# Shaping a minibinder against a FeoA-like domain

The starting design was a helical minibinder of 92 residues, modelled against a ferrous iron transporter FeoA-like domain-containing protein from Phycisphaerae. All structures and outcomes here came from prediction rather than measurement, and real binding may differ.

Target sequence: MFSDDVYCVKDSIMQTNKETQSMPLIQVPAGKTVEVVFIDAGHGLKNRLASMGVLSHSTFKVLRNEGAGRLIVGIKNSKVVIGRGASGKIFVRECE

Starting design: PYPGAEPMKKKNRERLVRLIDGALRGELSERQQGRAARKLFKAMDTKDKVTMFNVLLPLLARARRRRKAGKASAEDLRMLEFYRIVLIAPNQ

The binder lay against the target mainly through helix 3. Its Thr46, Lys49, Val50 and Phe53 covered a patch formed by the target's Val37, Phe38, Asp40 and Phe91. Further along, its Asn54, Leu57 and Pro58 met the target's loop region from Thr20 to Ser22, and its Arg64 sat near a like charge, the target's Arg93. From the flanking helices, the binder's Phe41 touched the target's Phe38, and its Leu87 reached the target's Val37, Ser56 and His57.

Each variant carried one substitution and was compared with the incumbent, the best design up to that point.

## 1. A61D

The binder's Ala61, in helix 3, only grazed the target's Thr20. With aspartate there, the modelled interface improved greatly, and the variant became the incumbent.

Asp61 formed a salt bridge with the target's Arg93, hydrogen-bonded to its Gln15 and rested against its Val9. The binder's Arg64 also gained bonds to the target's Glu35 and His57, although a few packing contacts elsewhere went. A carboxylate probably suited this spot because it gave Arg93 a countercharge where the binder had offered another arginine.

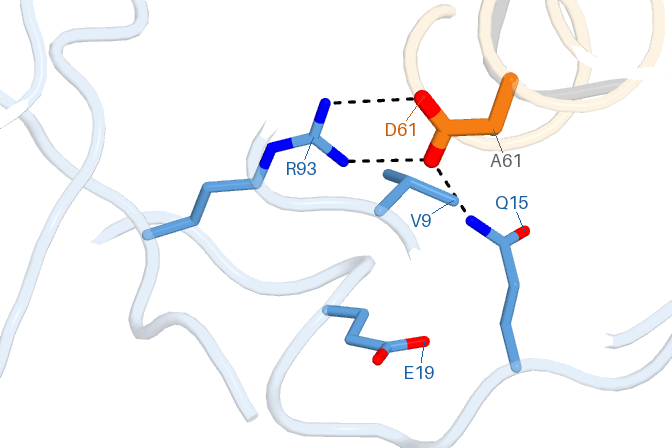
A61D with the target's Val9, Gln15, Glu19 and Arg93 in blue, the new side chain in orange and the old in gray, the old binder being laid onto the new pose. Each close-up shows one of several predicted models, with close polar atoms joined by dashes; the discussion ignores those that don't recur across predictions.

## 2. L87E

In helix 4, the binder's Leu87 lay against the target's Ser56 and His57. Glutamate made a poorer predicted binder and was dropped.

Glu87 touched Ser56 alone, and the binder's Lys68 lost its salt bridge to the target's Asp11. The likely cost was trading a hydrophobic contact for a charge that found no partner.

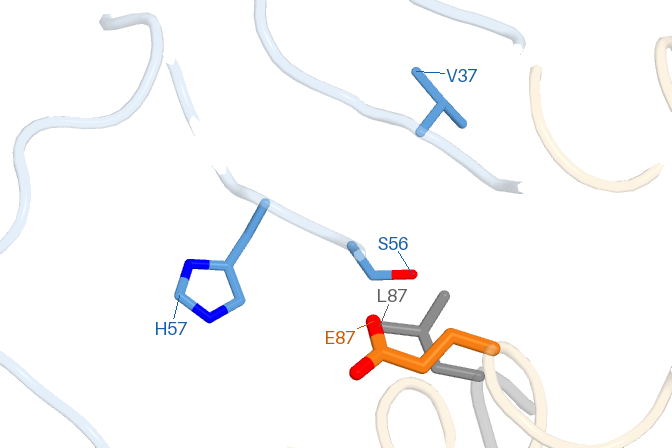
L87E beside the target's Val37, Ser56 and His57.

## 3. K68R

The binder's Lys68, in helix 3, held that salt bridge to the target's Asp11. Arginine left the prediction about level, so lysine stayed.

Arg68 merely brushed the target's Asp4, and the binder's Arg64 lost its hydrogen bond to the target's His57. The bridge to Asp11 seemed dispensable, perhaps because either side chain kept a positive charge near this acidic loop.

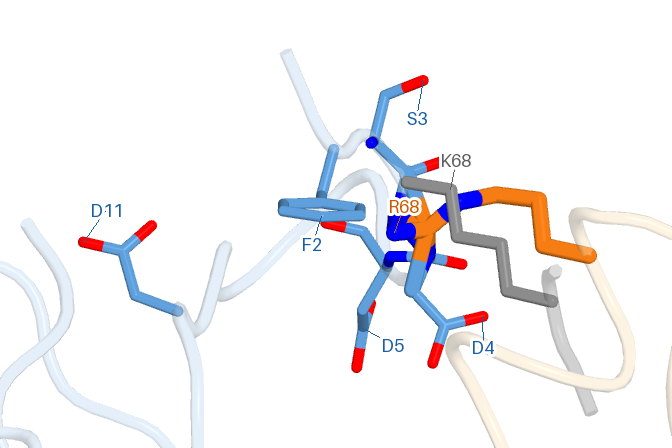
K68R with the target's Phe2, Asp4, Asp5 and Asp11.

## 4. N91D

Near the end of helix 4, the binder's Asn91 hydrogen-bonded to the target's Lys46. The aspartate variant was superior by the score and became the incumbent, carrying both A61D and N91D.

Asp91 made a salt bridge with Lys46 and nestled against the target's His43, adding a backbone hydrogen bond there. The binder's Arg67 also paired with the target's Asp4. Aspartate has nearly the shape of asparagine, so it plausibly supplied a complementary charge without needing more room.

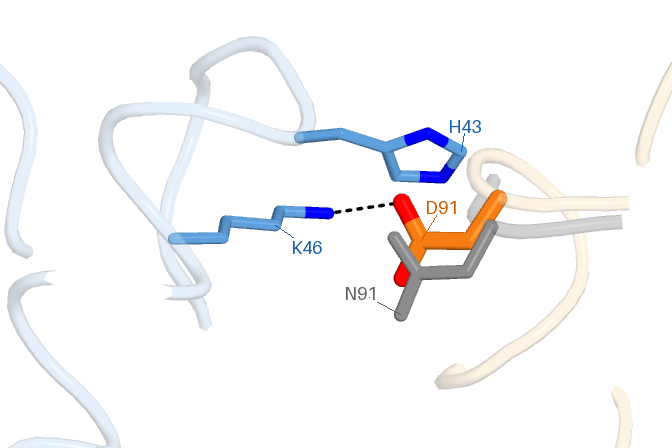
N91D facing the target's His43 and Lys46.

## 5. G4A

The binder's Gly4 sat in a loop near its amino terminus, with no lasting hold on the target. With alanine, the design was expected to be a weaker binder, and glycine was retained.

Ala4 stayed clear of the target too, yet the binder shifted and its Asp61 left the target's Val9 and Gln15. Local contacts did not explain this, though the loop may have needed glycine's backbone freedom.

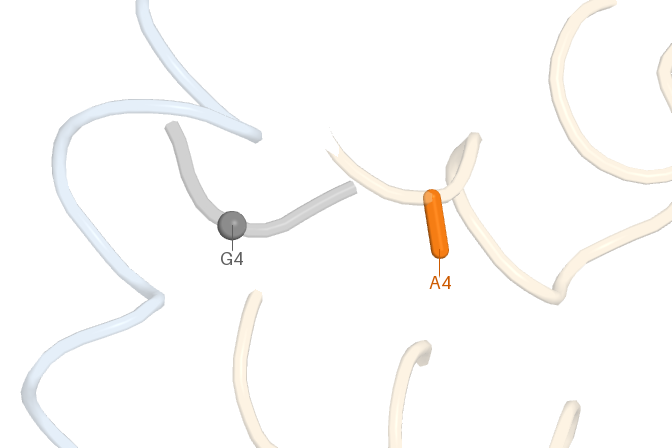
G4A with the old binder laid onto the new pose and no target residue near enough to draw.

## 6. V50Q

The binder's Val50, in helix 3, rested on the target's Phe38 and Phe91. Glutamine made no appreciable difference to the prediction and was not adopted.

Gln50 kept both aromatic contacts and hydrogen-bonded to the backbone of the target's Ser22. Meanwhile, the binder's Arg67 lost its salt bridge and its Asp91 lost the backbone bond to the target's His43. Gains and losses may have cancelled.

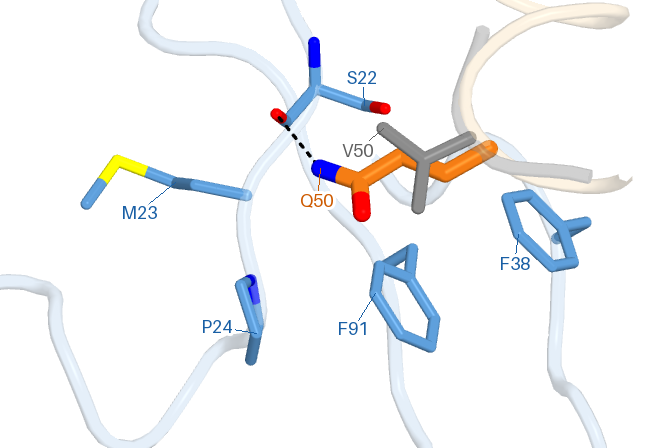
V50Q among the target's Ser22, Pro24, Phe38 and Phe91.

## 7. E81A

The binder's Glu81, in helix 4, made no persistent contact with the target. The alanine variant scored much like the incumbent, which kept its place.

Ala81 did not engage the target either, and only the backbone bond between the binder's Asp91 and the target's His43 went. This glutamate apparently contributed little to the interface.

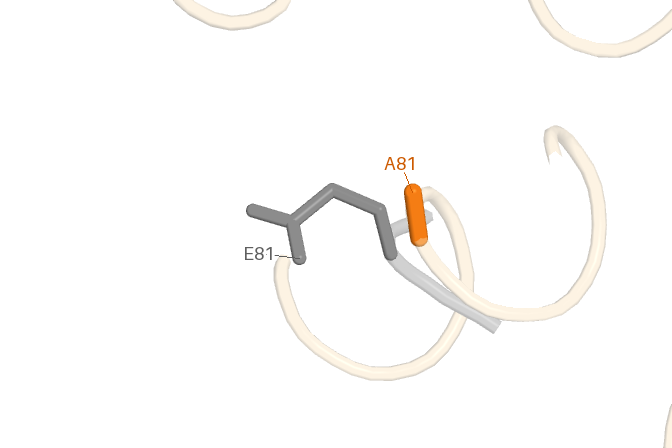
E81A, with no target residue close enough to be shown.

## 8. L57Y

Midway along helix 3, the binder's Leu57 fitted against the target's Val37 and Arg93. With tyrosine, the modelled interface deteriorated sharply, and the variant was discarded.

Tyr57 kept those partners and also reached the target's Thr20 and Gln21. But the binder moved, parting its Lys49, Pro58 and Asp61 from packing partners on the target. The ring was probably too bulky, making its own contacts at its neighbours' expense.

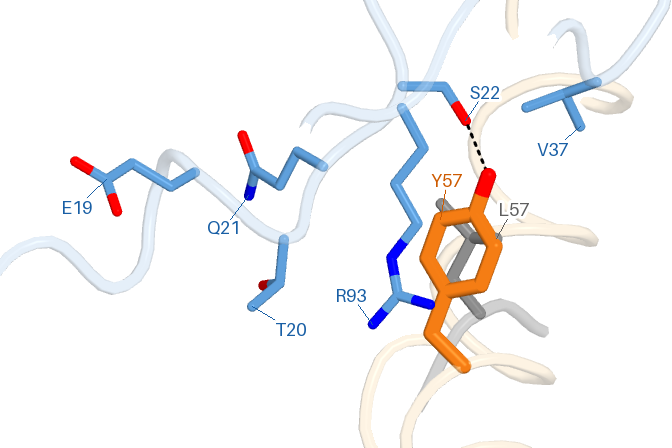
L57Y amid the target's Thr20, Gln21, Val37 and Arg93.

## 9. L57P

The same binder leucine, lying against the target's Val37 and Arg93, was next replaced by proline. This was a far poorer predicted binder, and the incumbent stood.

Pro57 had no stable contact with the target. The binder settled differently, gaining contacts through its Phe41 and Pro90 but losing the hydrogen bond from its Asn54 to the target's Ser22. Proline likely left the leucine's space unfilled and, directly before the binder's Pro58, strained the helix.

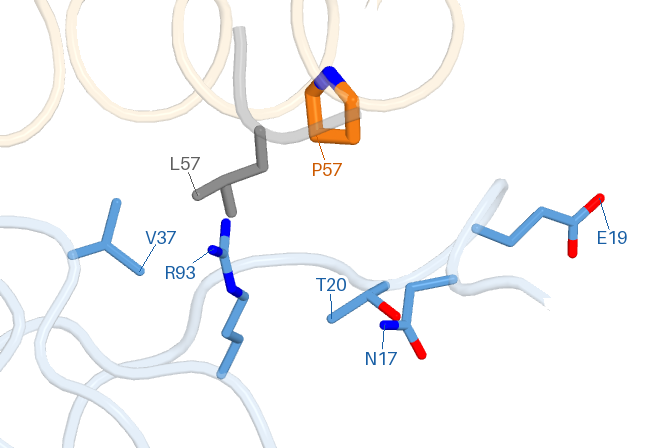
L57P with the target's Thr20, Val37 and Arg93.

## 10. Y83W

The binder's Tyr83, in helix 4, leaned on the target's His57. Tryptophan proved inferior by the score and was set aside.

Trp83 still touched His57. Elsewhere, the binder's Leu57 gained the target's Thr20, while its Lys49 stopped packing against the target's Asp40. These small changes offered no clear explanation, though the larger ring may have fitted less well.

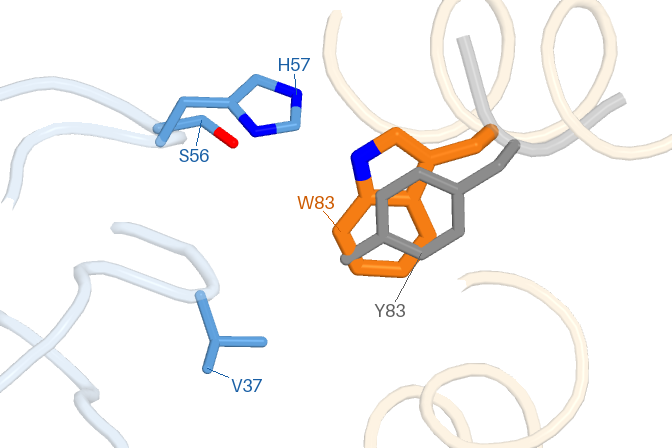
Y83W next to the target's Val37, Ser56 and His57.

## 11. Y83F

Phenylalanine removed just the hydroxyl from the binder's Tyr83, the ring beside the target's His57. The modelled interface deteriorated, so tyrosine remained.

Phe83 kept the contact, but the binder's Leu87 came away from that histidine and its Asp61 from the target's Gln15. With both aromatic replacements falling short, tyrosine's particular shape and polarity seemed to matter, although no hydrogen bond from its hydroxyl to the target was seen.

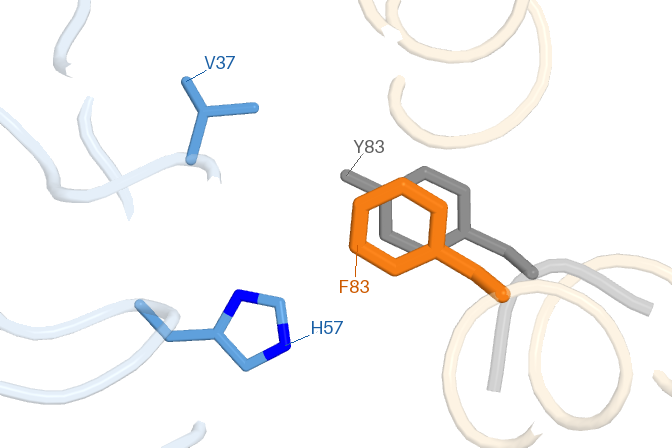
Y83F alongside the target's Val37 and His57.

## 12. R64P

In helix 3, the binder's Arg64 lay along the target's Tyr7 and hydrogen-bonded to both Tyr7 and His57, despite the nearby charge of the target's Arg93. The proline variant was expected to be a much weaker binder and was rejected.

The prediction could not place it reliably on the target, so no new contacts could be trusted. Proline lacks both arginine's hydrogen-bonding side chain and the backbone NH that a helix uses, and either loss could have been responsible.

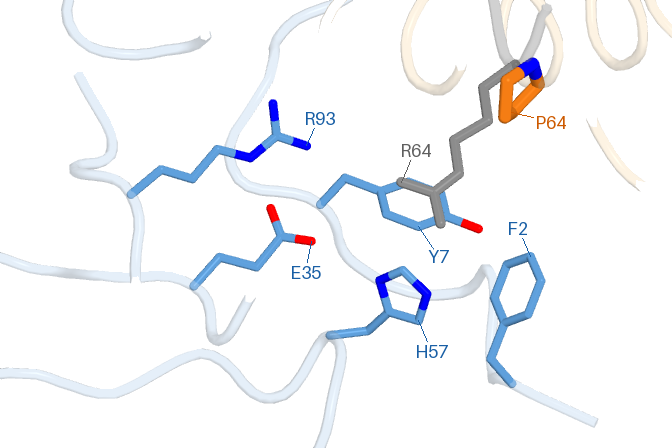
R64P laid onto the earlier design's pose, with the target's Tyr7, Glu35, His57 and Arg93.

## 13. D91Y

The binder's Asp91 joined helix 4 to the target's His43 and formed a salt bridge with its Lys46. Tyrosine was markedly inferior by the score, and aspartate was kept.

Tyr91 simply lay against Lys46, with the salt bridge and the His43 contacts gone. Aspartate had now outperformed both a small and a large neutral residue, suggesting that this site rewarded a compact negative charge.

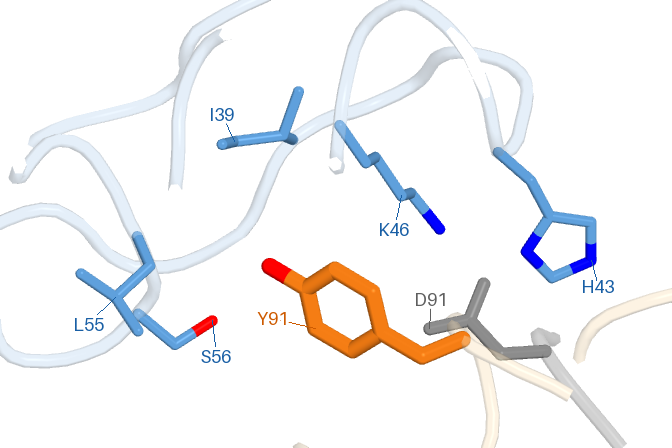
D91Y near the target's His43, Lys46 and Ser56.

## 14. L57Q

Glutamine put a polar side chain of similar size in place of the binder's Leu57, against the target's Val37 and Arg93. The result was a much poorer predicted binder, and leucine stayed.

Gln57 hydrogen-bonded to Arg93 but gave up Val37. The binder's Pro58 and Asp61 also lost the target's Thr20 and Gln15, respectively. Taken with tyrosine and proline, this pointed to a site needing a medium-sized, nonpolar side chain that sits well in a helix.

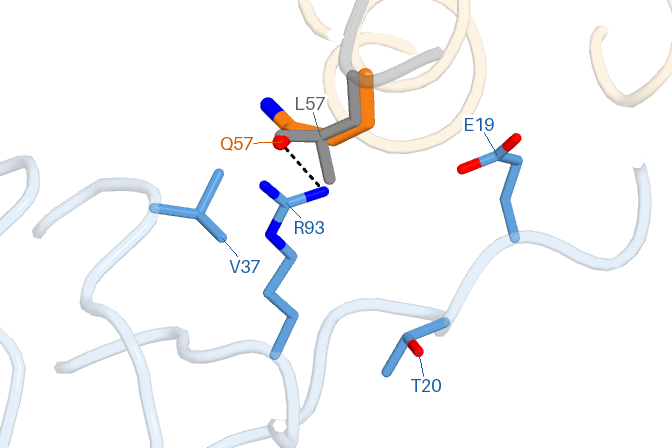
L57Q with the target's Glu19, Thr20, Val37 and Arg93.

## 15. D61E

The binder's Asp61 engaged the target's Val9, Gln15 and Arg93, and glutamate lengthened it by a methylene group. This variant was expected to bind more weakly and was not carried forward.

Glu61 preserved the salt bridge to Arg93 but lost Val9 and Gln15, and the binder's Arg64 and Tyr83 lost contacts with the target's His57. Charge alone seemed insufficient: the shorter aspartate probably placed its carboxylate where it could serve Gln15 and Arg93 together.

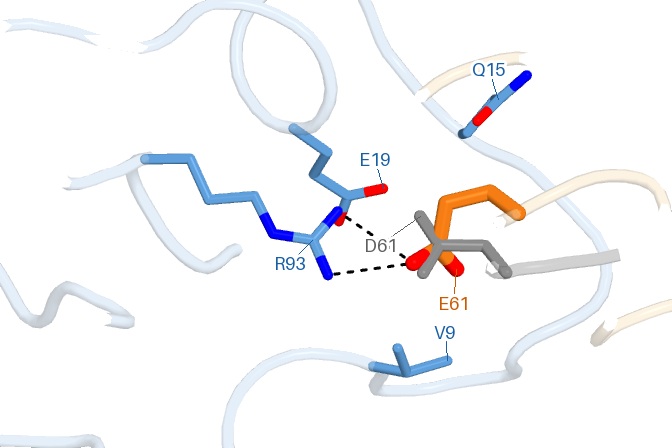
D61E among the target's Val9, Gln15, Glu19 and Arg93.

## 16. L87F

Phenylalanine was tried in place of the binder's Leu87, which touched the target's Ser56 and His57. The modelled interface deteriorated severely, leaving the incumbent unchanged.

Phe87 made a backbone hydrogen bond to Ser56 but lost leucine's packing, and the binder's Ile88 met His57 instead. Over in helix 3, the binder's Asn54 and Asp61 lost hydrogen bonds. Being hydrophobic was evidently not enough, perhaps because the rigid ring could not settle where leucine had.

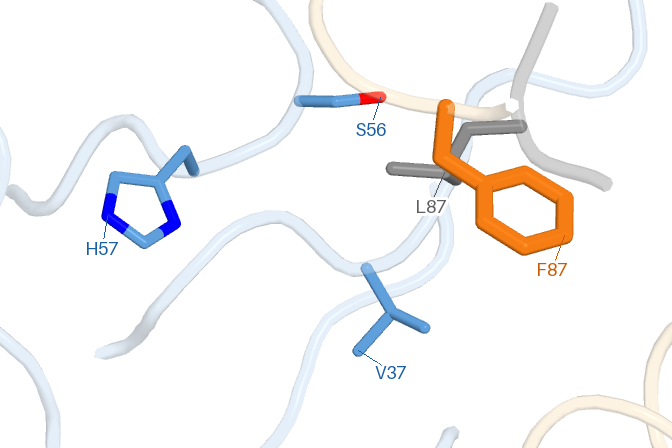
L87F by the target's Val37, Ser56 and His57.

## 17. P58W

The binder's Pro58, within helix 3, sat against the target's Thr20. By the score, tryptophan was far inferior, and proline was retained.

Trp58 found no consistent partner. The binder's Phe41 and Pro90 gained contacts, but its Asp61 lost the target's Gln15 and its Arg64 the bond to the target's His57. The indole may have been too large, or proline may have shaped the helix in a way that positioned those later residues.

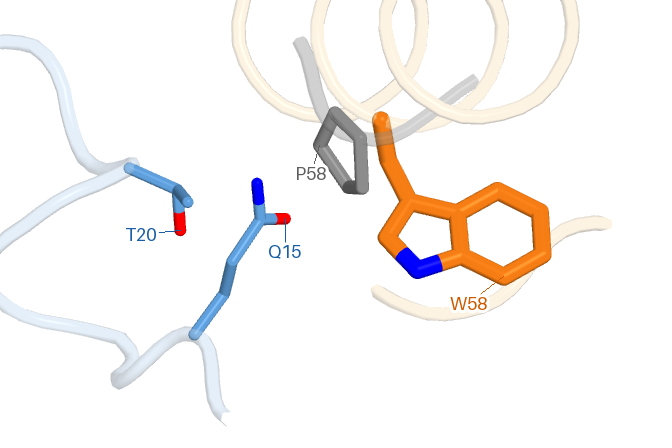
P58W with the target's Gln15 and Thr20.

## 18. L87R

Arginine brought a long, positive side chain to the place of the binder's Leu87, beside the target's Ser56 and His57. It made a poorer predicted binder and was not kept.

Arg87 touched His57 alone, while the binder's Arg64 and Tyr83 lost contacts with that histidine. Neither charge nor an aromatic ring had matched leucine, whose compact, branched shape apparently let it cover both target residues.

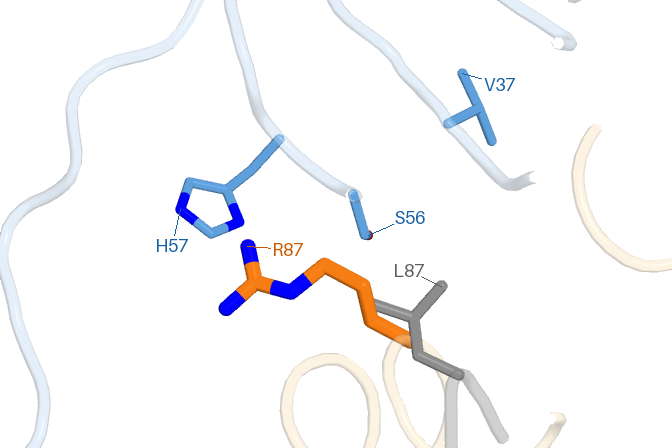
L87R against the target's Val37, Ser56 and His57.

## What this target favored

The best design overall was variant 4, combining A61D and N91D, and it was a far better predicted binder than the start, with a confidently modelled interface.

Final design: PYPGAEPMKKKNRERLVRLIDGALRGELSERQQGRAARKLFKAMDTKDKVTMFNVLLPLLDRARRRRKAGKASAEDLRMLEFYRIVLIAPDQ

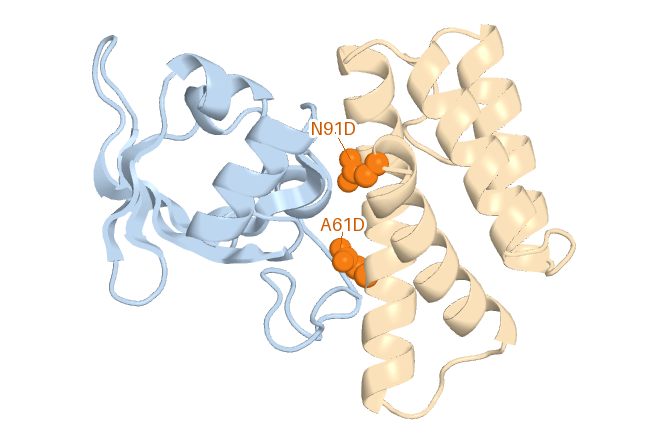
The whole final complex, with the target in pale blue, the binder in pale orange and the side chains changed by A61D and N91D as orange spheres.

The predictions favored short acidic side chains facing the target's positive charges. The larger gain came from aspartate at binder position 61, serving the target's Arg93 and Gln15, and the other from aspartate at binder position 91, beside the target's Lys46 and His43.

They also favored close-fitting leucines at binder position 57, against the target's Val37 and Arg93, and at position 87, against its Ser56 and His57. The binder's Pro58, Arg64 and Tyr83 outperformed the few replacements tried, as did its Gly4, away from the interface. Its Thr46, Lys49, Phe53 and Asn54 held the target's surface around Phe38, Asp40 and Ser22, but were never varied. Binder positions 50, 68 and 81 each tolerated a substitution without gain.

The predictions argued against added bulk at binder positions 57, 58, 87 and 91, polar replacements for either leucine, a longer acid at 61, and new prolines in helix 3. Above all, they favored side chains that left their neighbours' contacts intact, especially the hold of the binder's Asp61 on the target's Val9 and Gln15.